Side-chain swaps in a nanobody against a flavodoxin-like protein

The target was a flavodoxin-like domain-containing protein from Candidatus Kryptonia: MKILLAYFSFTGNTEKVSKLILKCLQESGINCDIFKIEPILKLKYLPWLFLSFIPGLPFPVKNLKLLNLGNYDAIILGSPKWSLSCPPVTYFIRFLKSERLKAKSSLRIFLFITYGGFGEDSYIQKLKKNLEECGFNVPIASKFKRSEIKDGKAIEGINKFCSEILLSLSPSHPNISKS

The starting binder was a 126-residue nanobody: QVQLVESGGGLVQAGGSLRLSCAVSGRISKNNVLGWFRQAPGKEREFVATILAIAGGTLYADSVKGRFTISRDTAKNMVFLQMNSLKIEDTALYYCAVIPLANWLNRRLNGPDNYWGQGTQVTVSS

The site comprised two helical stretches of the target, around E27 and from N159 to L169, together with M1 and nearby loops, including the tail from S170 onward. Residues are numbered sequentially along each chain, not by an antibody scheme. All structures were computer models, and all effects on binding were predicted from them rather than measured.

1. With L59->F introduced in CDR2, the binder's predicted affinity for the target fell. Neither the starting design nor this variant could be placed reliably on the target, so no contacts explained the loss. L59 stayed.

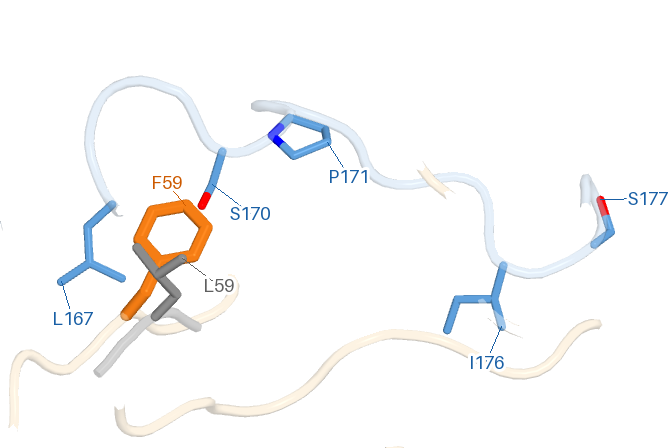
L59->F, with the old side chain gray, the new one orange, and target residues L167, S170, P171, I176 and S177 blue. In every panel, a dashed line is a polar contact in that particular model; the text goes by what most predictions agree on, which may be fewer bonds.

2. The R107->G variant's predicted affinity, compared with that of the running best, was far higher. The binder now took a definite position, with G107 in CDR3 just grazing the target's P171 and S172. The long, charged arginine may have obstructed the approach to the tail, or glycine may have let the loop bend more suitably. This variant became the running best.

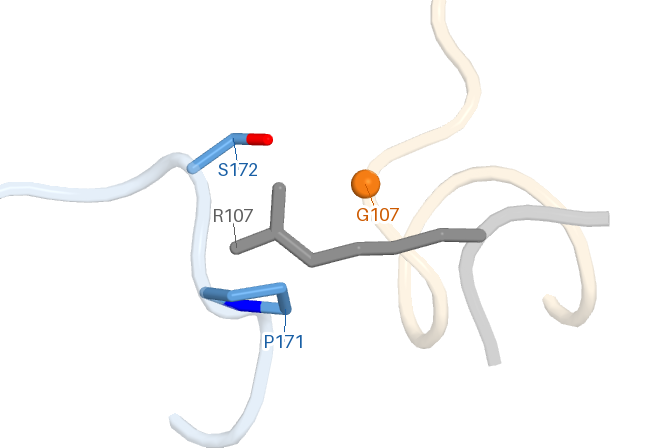
R107->G beside target residues P171 and S172.

3. The next swap modeled, P100->R in CDR3, appeared to impair binding. Neither residue touched the target consistently. Elsewhere, binder L52 gained contact with target L166, but binder N31 lost its hydrogen bond to the backbone of target E27. Proline, which was retained, perhaps held the loop in a shape that positioned its neighbors.

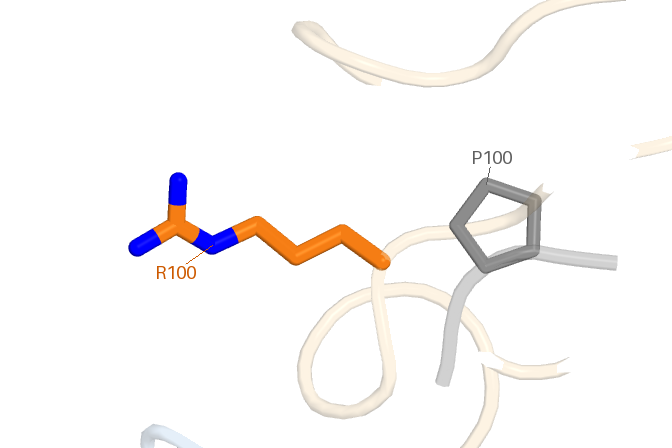
P100->R, with no target residue near enough to be drawn.

4. With L101->F introduced in CDR3, predicted affinity fell sharply. Leucine had rested against the target's S28 and L166, bridging the two helical stretches, whereas the variant had no dependable placement. The rigid ring was probably too bulky for that space, and leucine was kept.

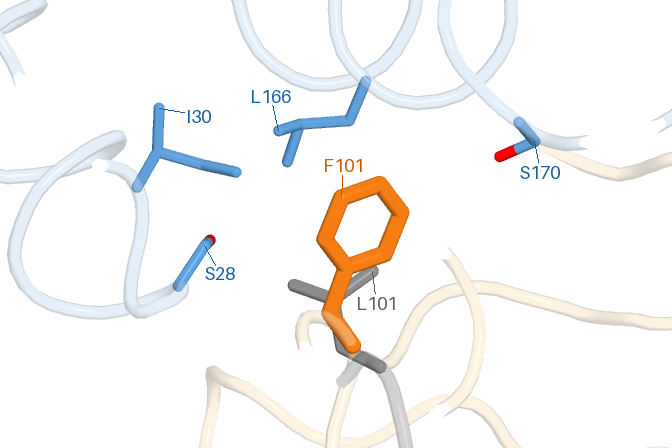
L101->F with target residues S28, I30, L166 and S170.

5. For the variant combining A55->G in CDR2 and L105->F in CDR3, computed affinity was higher than for the running best. A55 had lain against target N159, while G55 only brushed N159, K160 and S163. F105 kept leucine's contact with target L169 and also reached the hydrophobic M1, I30 and L166. Elsewhere, binder L52 met target L166 and the backbone of binder I54 hydrogen-bonded to target S163, while binder L59 left target S168. Both swaps were carried forward, though this comparison could not separate their effects.

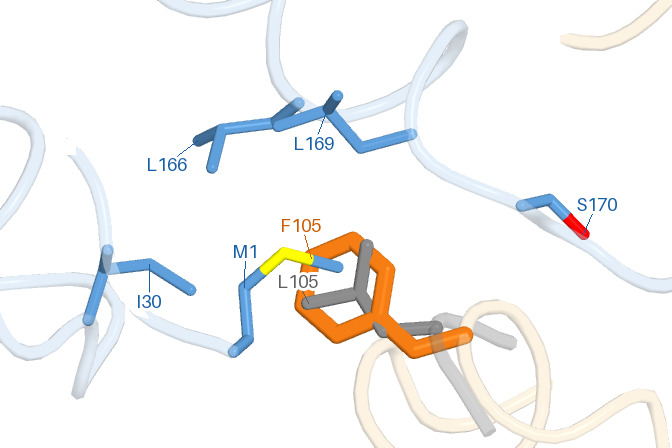
L105->F among target residues M1, I30, L166, L169 and S170.

6. When L101->Q was modeled, it appeared to impair binding severely. Leucine now touched the target's S28 and L166 only lightly, yet glutamine left the binder without a credible position. Taken with the phenylalanine result, this suggested a need for both moderate size and nonpolar character. L101 remained.

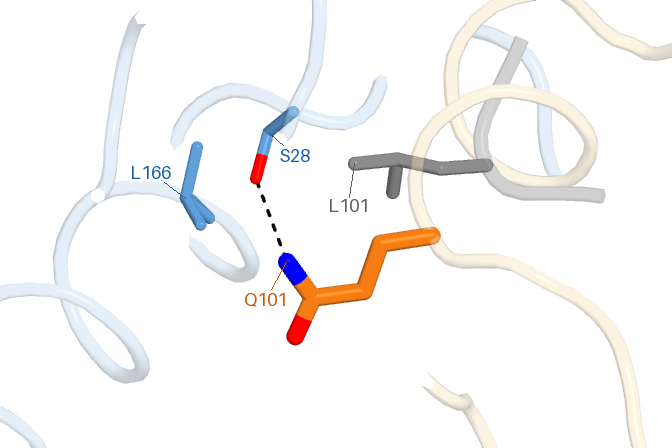
L101->Q near target residues S28 and L166.

7. With F105->L introduced, predicted affinity rose. The restored leucine kept target L169 but gave up M1, I30 and L166, so the contacts did not explain the gain. This new running best differed from variant 2 only by A55->G, which identified glycine as the useful half of the earlier pair.

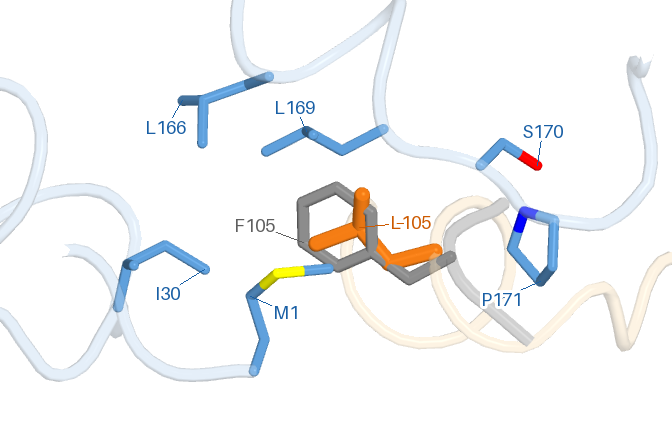
F105->L with target residues including M1, I30, L166 and L169.

8. The G55->D variant's expected affinity was far below that of the running best. Glycine had skimmed the target's N159, K160 and S163, but with aspartate no clear binding arrangement emerged. Although K160 offered an opposite charge, there may have been too little room for a side chain beside the helix. G55 was kept.

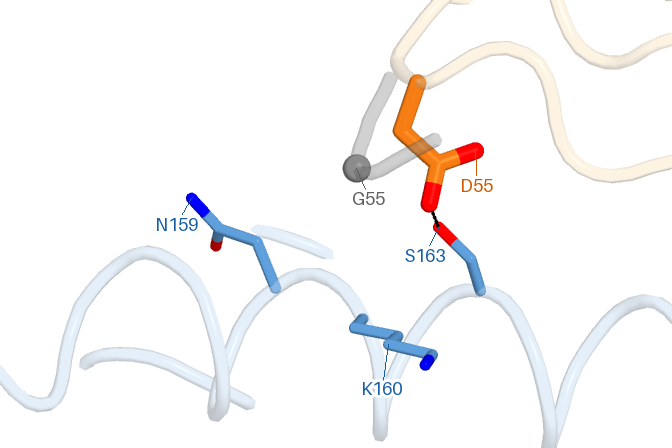
G55->D beside target residues N159, K160 and S163.

9. Modeled next was L52->I in CDR2, which appeared to weaken binding greatly. Both isomers sat against the target's S163, L166 and L167, so the contacts gave no explanation. Isoleucine branches closer to the backbone and may have fitted the same surface less comfortably. The swap was dropped.

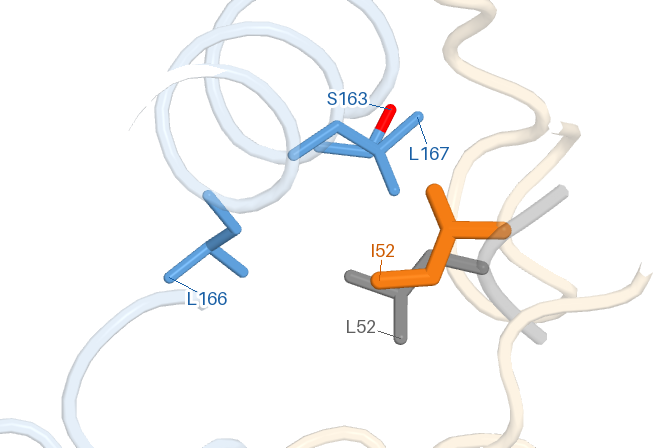
L52->I against target residues S163, L166 and L167.

10. With L52->E introduced, computed affinity fell. Glutamate stayed against the target's S163 and L167 and added a hydrogen bond to S163, but lost L166. The new bond probably did not repay the cost of placing a charge beside the target's leucines. L52 stayed.

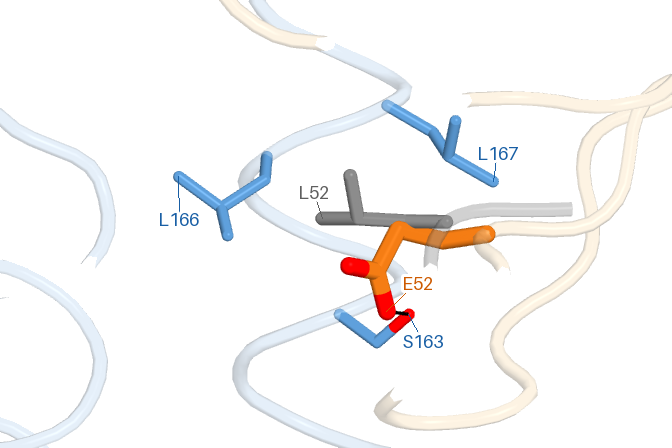
L52->E with target residues S163, L166 and L167.

11. The W104->V variant's predicted affinity was much lower than that of the running best. This CDR3 tryptophan had lain against the target's L167, S170 and H173, hydrogen-bonding through its side chain to the L167 backbone and through its own backbone to S170. Valine made neither bond and merely grazed S170 and P171. It was presumably too small to replace the indole ring, and was not kept.

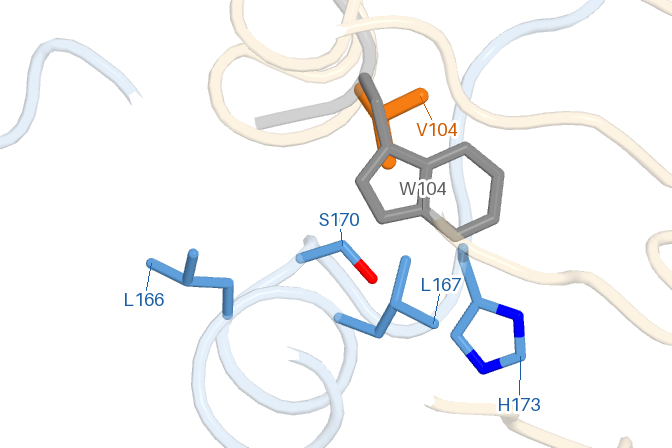
W104->V near target residues L166, L167, S170 and H173.

12. In the model, W104->N appeared to impair binding. Asparagine made only glancing contact with the target's L167, S170 and P171, and both hydrogen bonds were lost. Its amide can donate a hydrogen bond, but it seemingly lacked the reach and broad surface of tryptophan, which was retained.

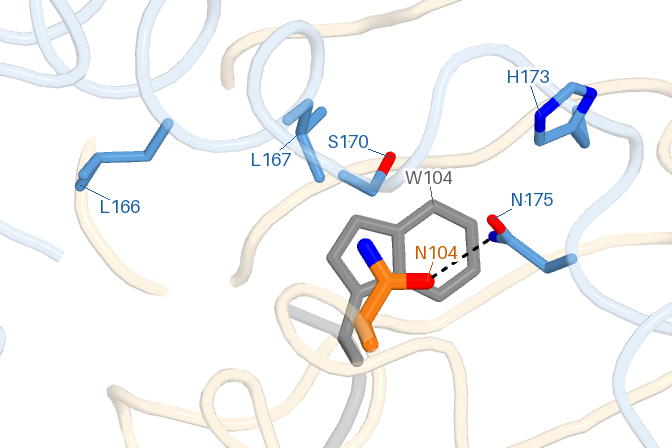
W104->N with target residues L166, L167, S170, H173 and N175.

13. With L52->F introduced, predicted affinity dropped steeply. Leucine's fit against the target's S163, L166 and L167 gave way to an uncertain placement of the whole binder. Because both hydrophobic replacements cost more than glutamate had, shape seemed to matter more here than hydrophobicity alone. The running best was unchanged.

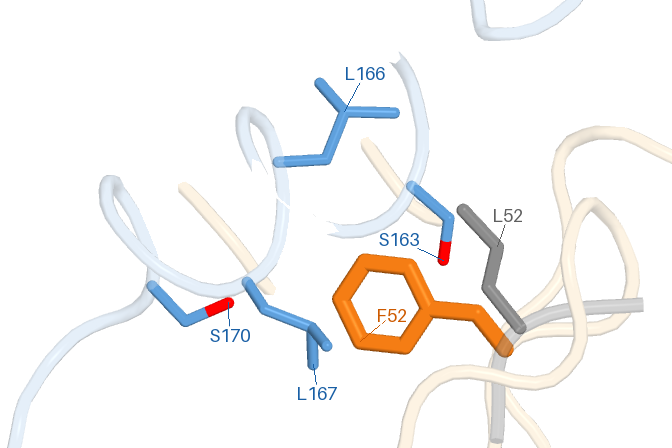
L52->F among target residues S163, L166, L167 and S170.

14. The G55->N variant's computed affinity was far lower than that of the running best. Glycine had sat lightly against the target's N159, K160 and S163, whereas asparagine, like aspartate, left the complex poorly defined. Asparagine is neutral, so crowding or a need for glycine's flexibility was a likelier cause than charge. G55 remained.

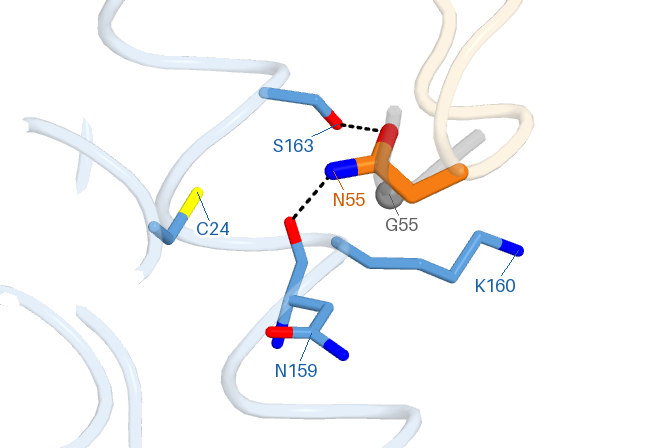
G55->N near target residues C24, N159, K160 and S163.

15. When N31->R was modeled in CDR1, it appeared to enhance binding. Like asparagine, arginine hydrogen-bonded to the backbone of target E27 and leaned on target S28. The unchanged contacts did not account for the gain, although a positive charge near the acidic E27 may have helped. The swap was kept.

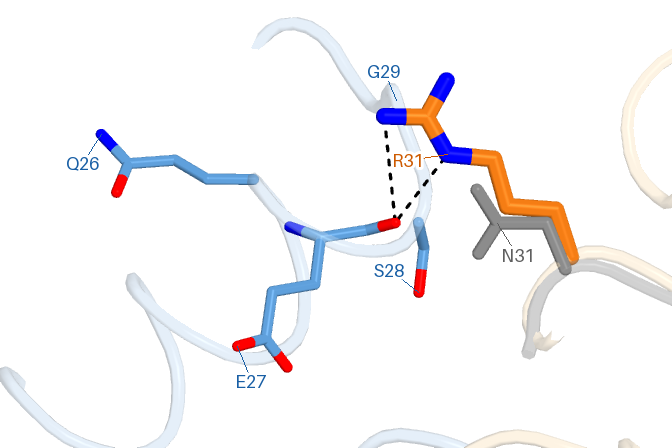
N31->R beside target residues Q26, E27, S28 and G29.

The best design overall carried N31->R, A55->G and R107->G, and was predicted to bind far better than the starting nanobody: QVQLVESGGGLVQAGGSLRLSCAVSGRISKRNVLGWFRQAPGKEREFVATILAIGGGTLYADSVKGRFTISRDTAKNMVFLQMNSLKIEDTALYYCAVIPLANWLNGRLNGPDNYWGQGTQVTVSS

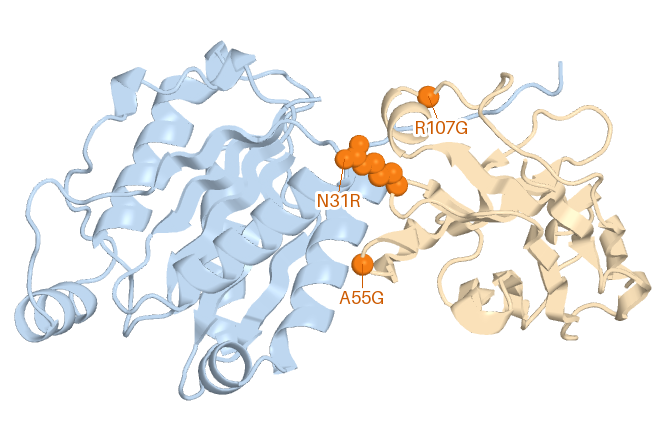
The final complex, with the target pale blue, the binder pale orange, and side chains that differ from the start as orange spheres.

Against this target, the predictions favored a closely fitted nonpolar surface over the helix bearing L166, L167 and L169. On the binder, that meant leucine at 52, 101 and 105, and tryptophan at 104 for its broad ring and hydrogen bonds, with V33 and L59 also meeting target L167. They favored glycine at 55 and 107, where the loops passed close to the target, and arginine at 31 beside target E27.

The modeled interface also held the target's tail: binder F37, R45, L109 and W116 surrounded I176, while binder R45 and N110 hydrogen-bonded to the tail's backbone. No swap tested those positions.

The changes the predictions disfavored most were larger side chains at 55 and 107, a ring or an early branch at 52, an aromatic or polar residue at 101, and a small one at 104. Extra contacts from phenylalanine at 105 or a new hydrogen bond from glutamate at 52 did not make either preferable to leucine.